The target is UPF0235 protein SVA_2204, a bacterial protein; the chain used here may be only one domain of it. Its sequence is: MRLNVKVVPGASRSGIAGWLGEVLKVRVAAPPEGGRANAAVERLIAEALGLPRAQVRLISGASSARKTLEIAGMAEREVLARLKGGEGE

The site is a patch of strands edged by loops. The strands supply target residues Lys6 to Pro9, Gly15 to Leu20, Lys25, Arg27 and Arg66; the loops supply Gly10 to Ser12, Pro31 to Glu33, Ala65, Gly88 and Glu89. Lys6, Lys25, Arg27 and Arg66 make much of this surface positively charged, while Val8, Ile16, Leu20 and the prolines offer greasy or flat places to pack.

The binder is a 90-residue helical miniprotein, and it began as: SSSSSEEIREEFTRYGDALFELDEMLERGELDAEDVRELLELAMRNPKLKEAAQKVLEAAERGDAEAFDRAEDRMIEVYAEAYEEAMEEQ

Predicted starting complex, target first:
């Protein structure tokens, strides 16, 4: 499934902020340099879903605040459940 | 210069945190122009960010959430470019 995110790189710490419509708002502590923020986003989402890193890949928006991730091995309904109501932890 | 990289990171981390707080305000529908102005005060002093920050503030002053979201998207991109440029000048 595909997940749309909006990312603020270079923040003081990484985290998921919530949703604006169908776009997940995230921040990452990694700076924007050399794709570090992109890798940090993939890692943050994989950890939040309990998936291996390889199952979360950036497929669009490498140079944009708005990015699209491809998530393999988990249905959209389960992804949304874990990110919206996944006990908020 | 001996602490230039650290000073740049500290400065830009403050911009990044302010941008994240703006996202939270938008999500909650709490676009208070005075709060937005305070969050953007430091960015307004940076010539590379000032124009983008002014557009975000103007959208908040109008109460235009769609314009605010678009202006913030652009400010994040300008911020990332400015951050990369500042680090390359080290």
């Amino acid at each position: 499934m595909r997940l749309n995110v909006k990312v603020v790189p270079g923040a003081s710490r990484s985290g998921i902020a919530g949703w604006l419509g169908e776009v997940l708002k995230v921040r990452v502590a990694a700076p924007p340099e050399g794709g570090r923020a992109n890798a940090a986003v993939e890692r943050l989402i994989a950890e939040a879903l309990g998936l291996p890193r390889a199952q979360v890949r950036l497929i669009s928006g490498a140079s944009s605040a708005r990015k699209t991730l491809e998530i393999a091995g988990m249905a959209e309904r389960e992804v949304l459940a874990r990110l919206k109501g996944g006990e908020g932890e | 210069s001996s602490s230039s990289s650290e000073e740049i990171r500290e400065e830009f981390t403050r911009y990044g945190d302010a941008l994240f707080e703006l996202d939270e305000m938008l999500e909650r529908g709490e676009l208070d122009a005075e709060d937005v102005r305070e969050l953007l005060e430091l960015a307004m002093r940076n010539p590379k960010l000032k124009e983008a920050a002014q557009k975000v503030l103007e959208a908040a002053e109008r109460g235009d959430a769609e314009a605010f979201d678009r202006a913030e998207d652009r400010m994040i991109e300008v911020y990332a470019e400015a951050y990369e440029e500042a680090m390359e000048e080290q």

Two of its helices meet the target. On helix 1, binder Asp17 hydrogen-bonded to target Ser12, Phe20 packed on Ala17, Val26 and Arg27, and Asp23 formed salt bridges with Lys6 and Lys25. On helix 4, binder Asp69, Glu72 and Asp73 formed salt bridges with target Lys6, the first and last reaching Arg66 too, while Tyr79, Ala80 and Tyr83 lay against the prolines.

No laboratory measurements stand behind what follows: the structures and the binding outcomes alike are computed predictions. Each trial altered the template, meaning the best design so far, and a variant became the new template only if it was predicted to bind better.

In trial 1, A80I was introduced into the template and was predicted to produce no net change in binding to the target. Binder Ala80, on helix 4, packed on target Pro32. The larger Ile80 packed on Pro32 and also on Pro9. The contacts do not explain why this extra packing brought no predicted benefit. The template stayed as it was.

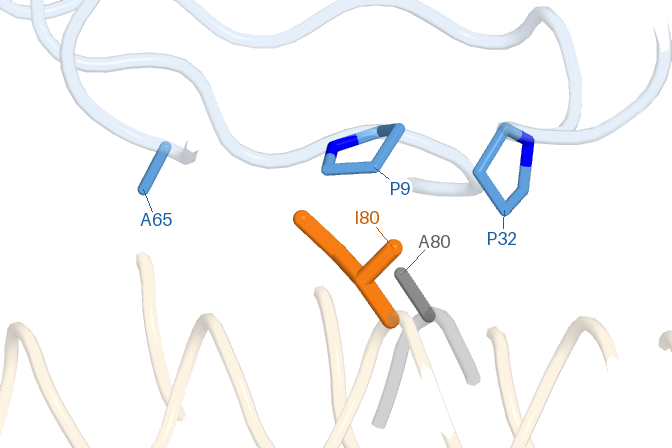
Close-up of A80I, with the old side chain in gray, the new one in orange and target residues Pro9, Pro32 and Ala65 in blue. Only one of the repeated predictions is pictured each time, with dashes for its possible hydrogen bonds; the text counts only contacts that most of the models share.

Where Y79M was made in trial 2, the binder's predicted affinity slipped. Binder Tyr79, on helix 4, had packed on target Pro9 and hydrogen-bonded to that residue's backbone. Met79 could not be placed with confidence. Its side chain cannot supply a comparable hydrogen bond, which may account for the loss. The template was kept.

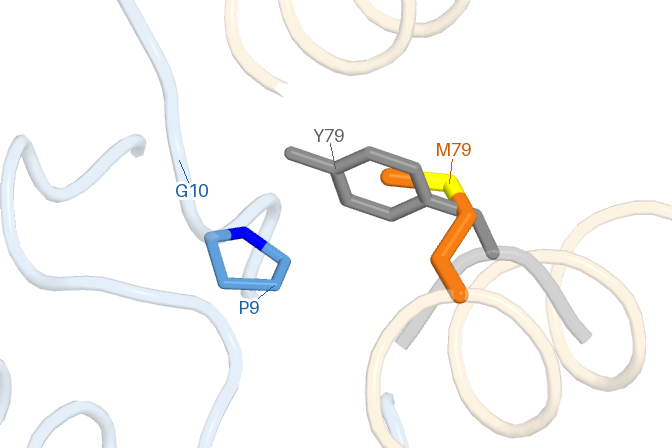
Close-up of Y79M beside target residues Pro9 and Gly10.

Trial 3 was the entry for Y79L; relative to the template, predicted binding deteriorated. The same tyrosine contacts with target Pro9 were at stake, and Leu79, like Met79, had no reliable position. Leucine is also nonpolar, so the missing hydrogen bond is again a plausible reason. The template did not change.

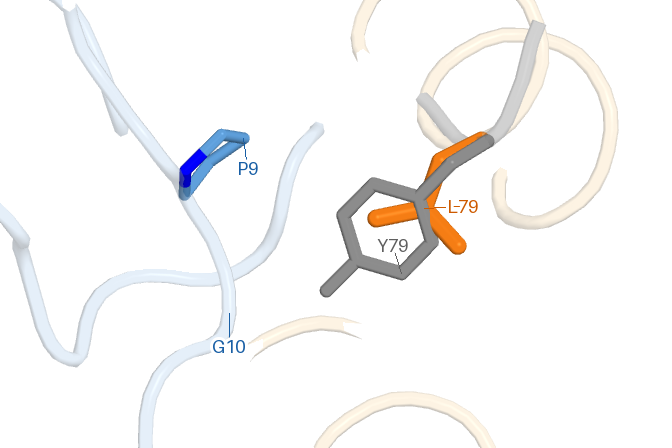
Close-up of Y79L beside target residues Pro9 and Gly10.

Benchmarked against the template in trial 4, the A18L variant was predicted to rank equally for binding. Binder residue 18 is on helix 1, but neither Ala18 nor Leu18 made a lasting contact with the target. A larger side chain that does not reach the target would be expected to matter little. The edit was not carried forward.

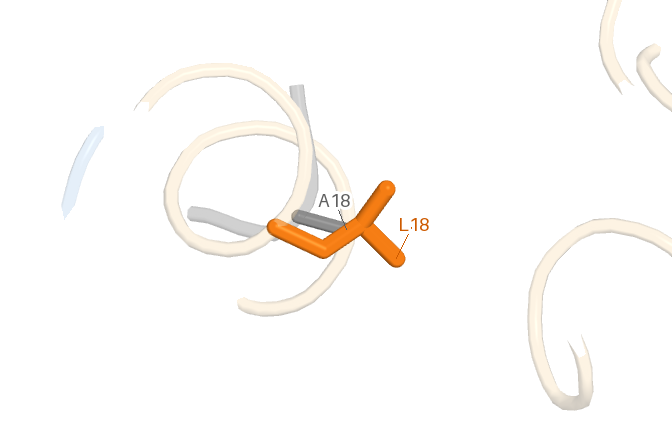
Close-up of A18L, where no target residue is near enough to be drawn.

Note re D17E + E27D + A80I, trial 5: together they were predicted to leave affinity for the target as it was. The binder settled differently on the surface. Glu17 lost the contacts Asp17 had made with target Ser12 and only grazed Gly10. Asp27 formed salt bridges with Lys25 and Arg27, where Glu27 had packed on Gly18, and Ile80 held no steady contact. Elsewhere, binder Arg9 gained a salt bridge with target Glu33, Leu19 moved from Val8 to Pro9, Phe20 exchanged Ala17 for Gly10, and Thr13 left Ser12. Gains and losses may have offset each other, but the edits cannot be judged separately. The template remained.

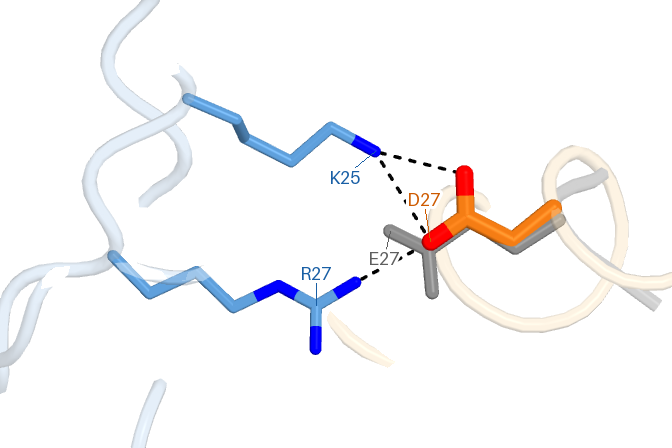
Close-up of E27D near target residues Lys25 and Arg27, with the old binder laid onto the new pose.

If the binder took on G16A + A65V + Y79M, as in trial 6, its engagement with the target was predicted to be greatly enhanced. On helix 1, Gly16 had made only marginal contact with target Val8 and Pro9, whereas Ala16 packed on Ala11. On helix 4, Ala65 had no steady contact, whereas Val65 packed on Leu20. Met79 made no lasting contact in place of the tyrosine's. Binder Asp17 also gained a salt bridge with target Arg27, and Phe20 packed on Gly15 and Ile16. Against this, Asp23 lost its salt bridge with Lys6, Glu77 its hydrogen bond to Ser64, and Glu84 its packing on Pro32. Y79M alone had been predicted to weaken the starting design, so the gain probably depends on the other two edits or on the combination; the trial cannot say which. All three edits entered the new template.

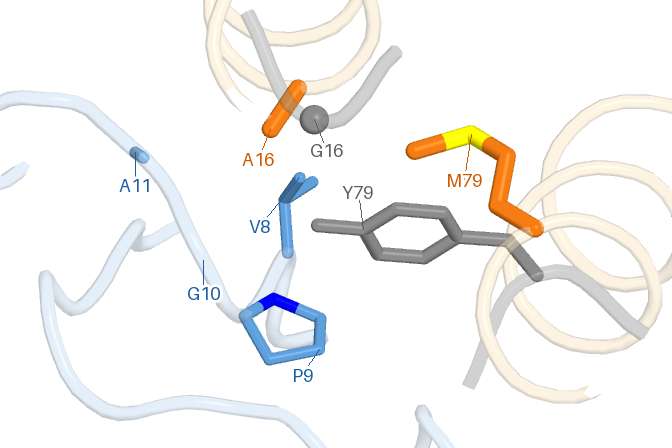
Close-up of G16A and Y79M beside target residues Val8, Pro9, Gly10 and Ala11.

Introduced into this template in trial 7, E72D was predicted to produce a loss in binding to the target. Binder Glu72, on helix 4, packed on target Lys6 and formed salt bridges with Lys6 and Lys25. Asp72 kept only the salt bridge with Lys6. Aspartate has the same charge on a shorter side chain, so reach is the likely difference. Glu72 was retained.

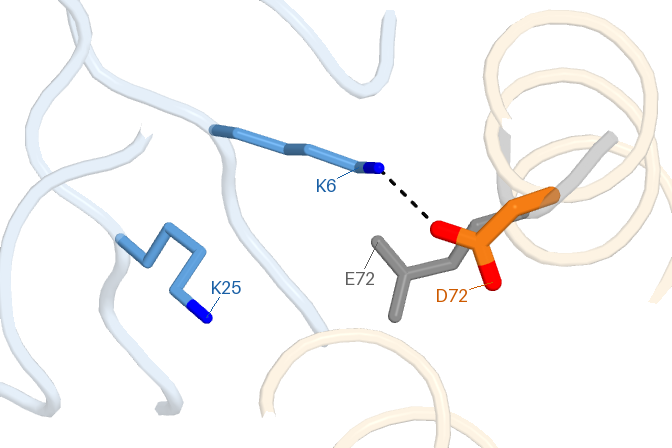
Close-up of E72D beside target residues Lys6 and Lys25.

Where D69E + D73R + Y83L were made in trial 8, predicted affinity dropped sharply. In the template, binder Asp69 formed salt bridges with target Lys6, Lys25 and Arg66, packed on Leu20, and hydrogen-bonded to Lys6 through its own backbone. Asp73 formed salt bridges with Lys6 and Arg66, and Tyr83 packed on Pro32. None of the three replacements could be placed reliably. Arg73 would bring positive charge towards a positive patch, a likely handicap, though the trial does not apportion the loss. The template stood.

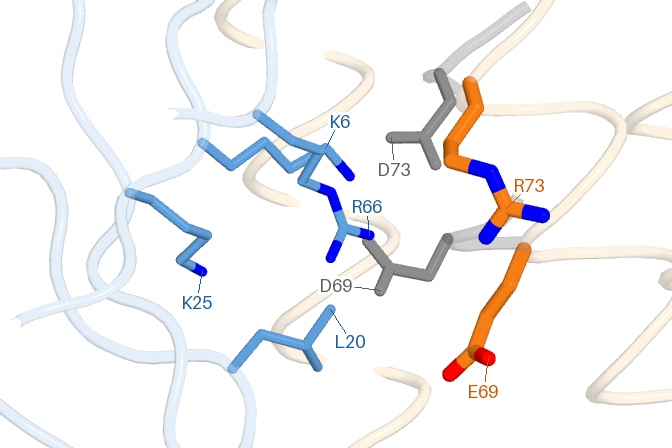
Close-up of D69E and D73R beside target residues Lys6, Leu20, Lys25 and Arg66.

Trial 9 was the entry for S2N; relative to the template, predicted binding persisted unchanged. Residue 2 lies near the start of the binder's helix 1, and neither Ser2 nor Asn2 held a steady contact with the target. Exchanging one small polar residue for another away from the interface would be expected to do little. Ser2 stayed.

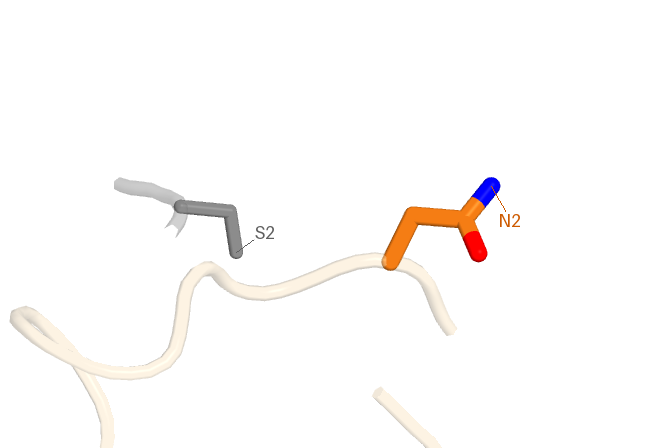
Close-up of S2N, with the old binder laid onto the new pose and no target residue near enough to be drawn.

Benchmarked against the template in trial 10, the D73W variant was predicted to rank far lower for binding. Binder Asp73 packed on target Arg66 and formed salt bridges with it and Lys6. Trp73 had no dependable position. Tryptophan is bulky and carries no charge to pair with these basic residues, which probably contributed. Asp73 was kept.

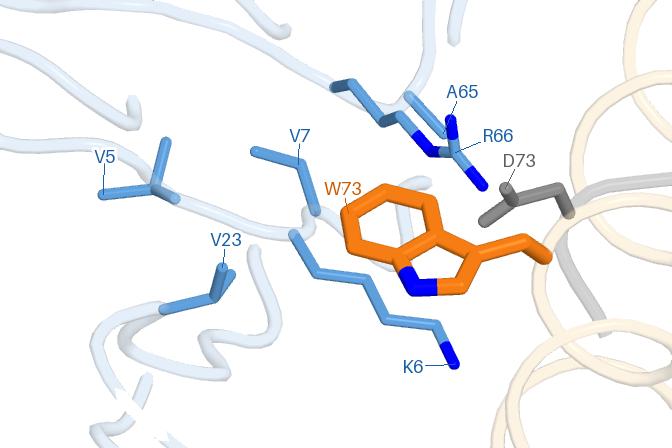
Close-up of D73W among target residues Val5, Lys6, Val7, Val23, Ala65 and Arg66.

Note re D17N, trial 11: it was predicted to weaken affinity for the target greatly. Binder Asp17, on helix 1, packed on target Ser12, hydrogen-bonded to both its side chain and its backbone, and formed a salt bridge with Arg27. Asn17 is close in size, yet it could not be placed with confidence. It is neutral, so the lost charge is the likeliest reason. The template kept Asp17.

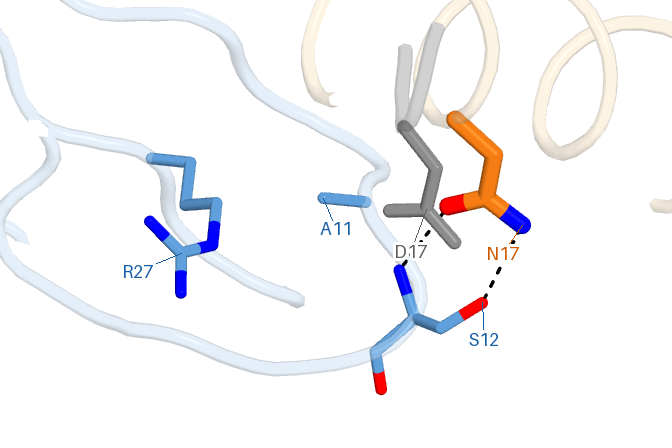
Close-up of D17N beside target residues Ala11, Ser12 and Arg27.

If the binder took on A16F + F20Y + E24G, as in trial 12, its engagement with the target was predicted to be severely impaired. All three positions are on helix 1. Ala16 packed on target Ala11, Phe20 spread over Gly15, Ile16, Ala17, Val26 and Arg27, and Glu24 packed on Ala17. None of the new side chains had a trustworthy position. Phe16 is far larger than alanine and may not have fitted, but the edits were not separated here. None was adopted.

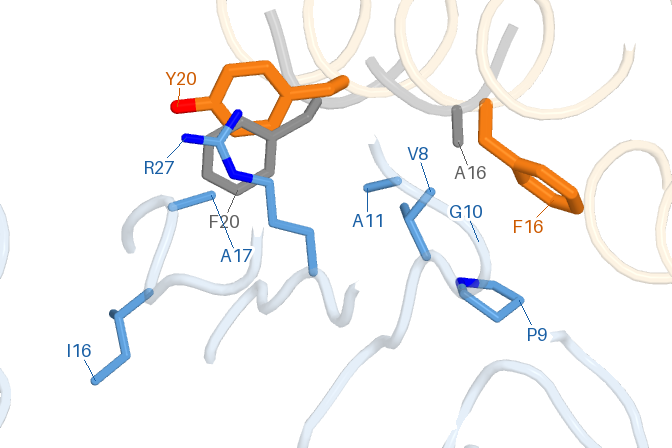
Close-up of A16F and F20Y among target residues Val8, Pro9, Gly10, Ala11, Ile16, Ala17 and Arg27.

Introduced into the template in trial 13, E24L was predicted to produce a gain in binding to the target. Binder Glu24 packed on target Ala17, and Leu24 packed on the same residue. The contact partner did not change, but the side chain went from charged to greasy, which probably suits the nonpolar Ala17 better. Leu24 joined Ala16, Val65 and Met79 in the template.

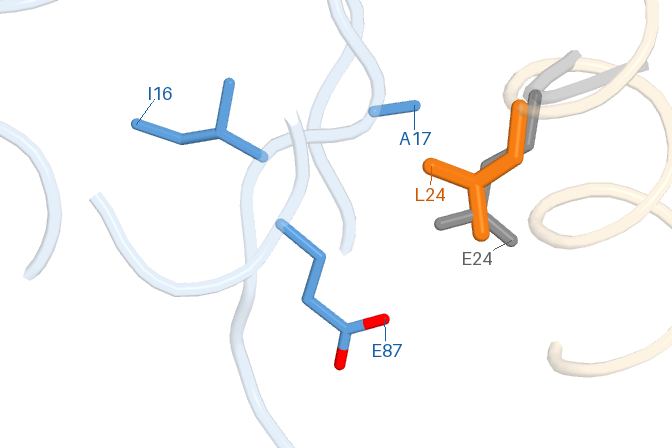
Close-up of E24L beside target residues Ile16, Ala17 and Glu87.

Where A16I was made in trial 14, predicted affinity fell steeply. Binder Ala16 packed on target Ala11, and Ile16 had no reliable position in its place. Both side chains are nonpolar, so the added bulk is the likelier problem. The template kept Ala16.

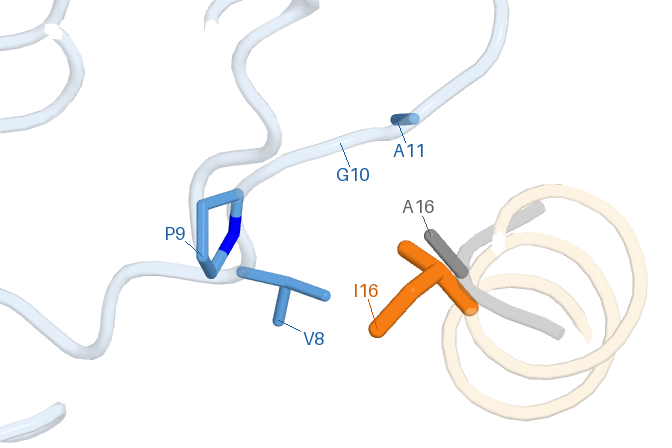
Close-up of A16I beside target residues Val8, Pro9, Gly10 and Ala11.

Trial 15 was the entry for M87L; relative to the template, predicted binding held level. Binder residue 87 sits near the end of helix 4. Met87 had no steady contact with the target, and Leu87 made only a glancing one with Glu33. One greasy side chain replaced another at the margin, so little change would be expected. Met87 stayed.

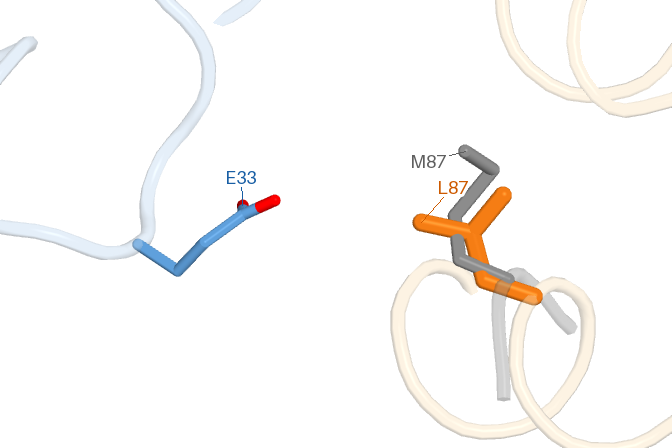
Close-up of M87L beside target residue Glu33.

Benchmarked against the template in trial 16, the Y83T variant was predicted to rank lower for binding. Binder Tyr83, on helix 4, packed on target Pro31 and Pro32, while Thr83 made only slight contact with Pro32. Threonine is smaller and lacks the aromatic ring, so it probably covers the prolines less well. Tyr83 was retained.

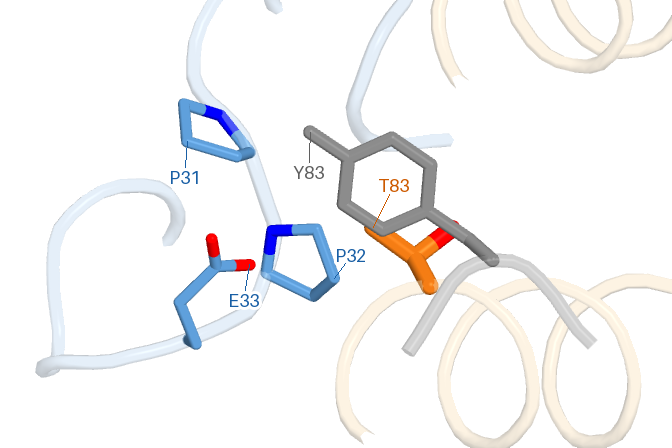
Close-up of Y83T beside target residues Pro31, Pro32 and Glu33.

Note re F20W + D73L + Y83N, trial 17: together they were predicted to weaken affinity for the target greatly. Trp20 kept the phenylalanine's packing on target Gly15, Ile16, Ala17 and Arg27 but not on Val26. Leu73 packed on Lys6 and Ala65, without the salt bridges Asp73 had made to Lys6 and Arg66. Asn83 lost the tyrosine's hold on Pro31 and Pro32. The missing charge at position 73 is a likely contributor, given the D73W result, but the shares cannot be divided. The template was unchanged.

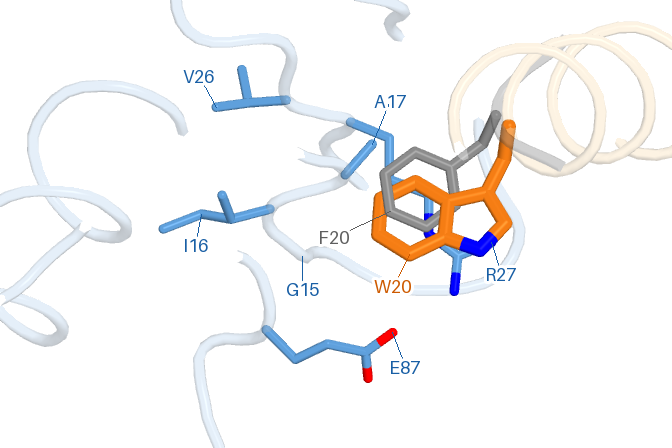
Close-up of F20W among target residues Gly15, Ile16, Ala17, Val26, Arg27 and Glu87.

If the binder took on E72N, as in trial 18, its engagement with the target was predicted to be impaired. Binder Glu72 had packed on target Lys6 and formed salt bridges with Lys6 and Lys25; Asn72 only grazed Lys6. Elsewhere, Ala16 gained packing on Gly10, Phe20 on Val8 and Asp23 on Lys6, but Asp17 lost its salt bridge with Arg27, and Phe20 its packing on Gly15 and Ile16. Asparagine's lack of charge is the simplest explanation. Glu72 stayed.

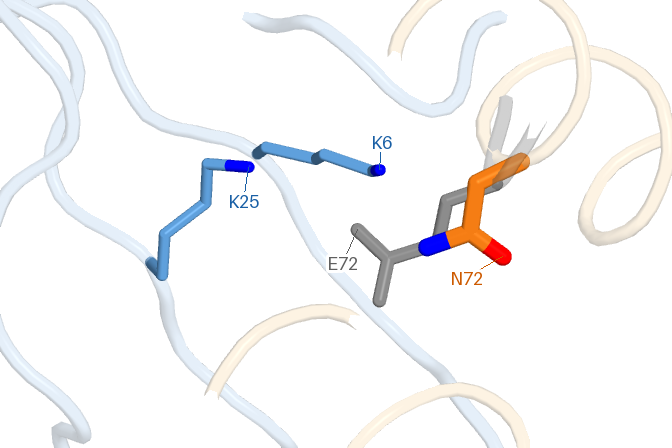
Close-up of E72N beside target residues Lys6 and Lys25.

Introduced into the template in trial 19, E27S was predicted to produce a gain in binding to the target. Binder Glu27, on helix 1, packed on target Gly18. Ser27 kept that packing and added a hydrogen bond to the backbone of Ala17. A small polar side chain seems to suit this spot, and the new hydrogen bond may explain the gain. Ser27 was taken into the template.

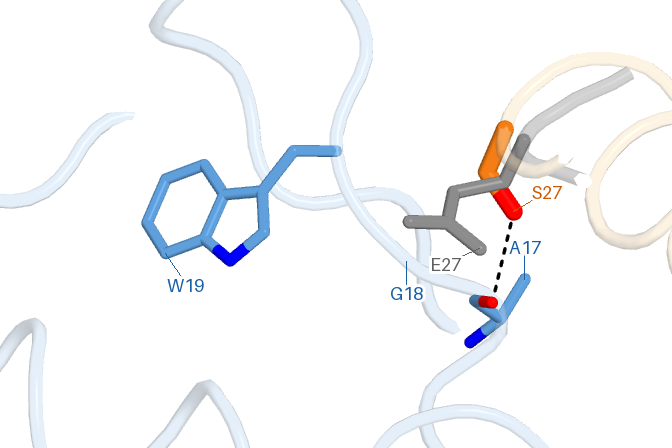
Close-up of E27S beside target residues Ala17, Gly18 and Trp19.

That variant is the best design overall, predicted to bind far better than the starting one. It carries G16A + E24L + E27S + A65V + Y79M, and its sequence is: SSSSSEEIREEFTRYADALFELDLMLSRGELDAEDVRELLELAMRNPKLKEAAQKVLEAAERGDVEAFDRAEDRMIEVMAEAYEEAMEEQ

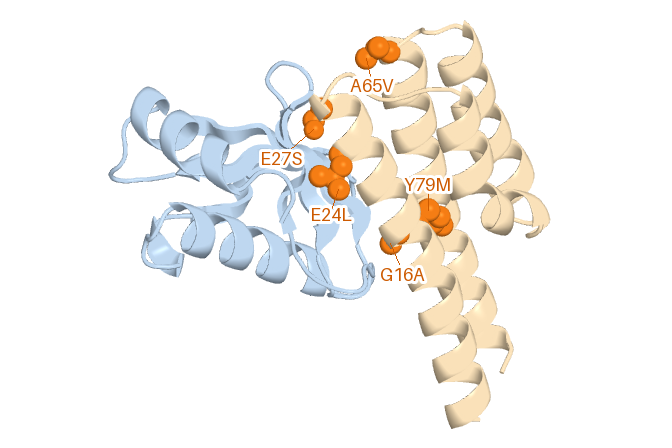
The whole final complex, with the target in pale blue, the binder in pale orange and the side chains that differ from the start as orange spheres.

What this target wants, according to the predictions, is first of all negative charge facing its basic patch. Binder Asp73 and Glu72 meet target Lys6, with Arg66 and Lys25 alongside. Every replacement at 73 accompanied a large predicted loss, D73W on its own, and at 72 both a shorter acid and a neutral residue were predicted to be worse. Asp69 serves the same patch, but it was edited only in company, so its own weight is unproven. On helix 1, Asp17 links target Ser12 and Arg27; losing its charge alone was predicted to be very costly.

The second need is close packing, matched in size. Position 16 favors alanine against target Ala11: isoleucine alone was predicted to be far worse, and phenylalanine fared badly in a combination. Leucine is favored at 24 over Ala17, and a small polar serine at 27, beside Ala17 and Gly18. Tyr83 is favored against the prolines. Phe20 covers much of the strand surface, though its replacements were never tested alone. Val65 packs on Leu20 and arrived with a large predicted gain that it shares with two other edits.

Position 79 remains open. Tyrosine was predicted to beat methionine and leucine in the starting design, yet the final design carries methionine, and tyrosine was not tested again there. Positions 2, 18 and 87 appear tolerant, as does 80 for the one change made there. The predictions advise against removing or reversing the acidic charges, crowding position 16, or trading Tyr83 for a small side chain.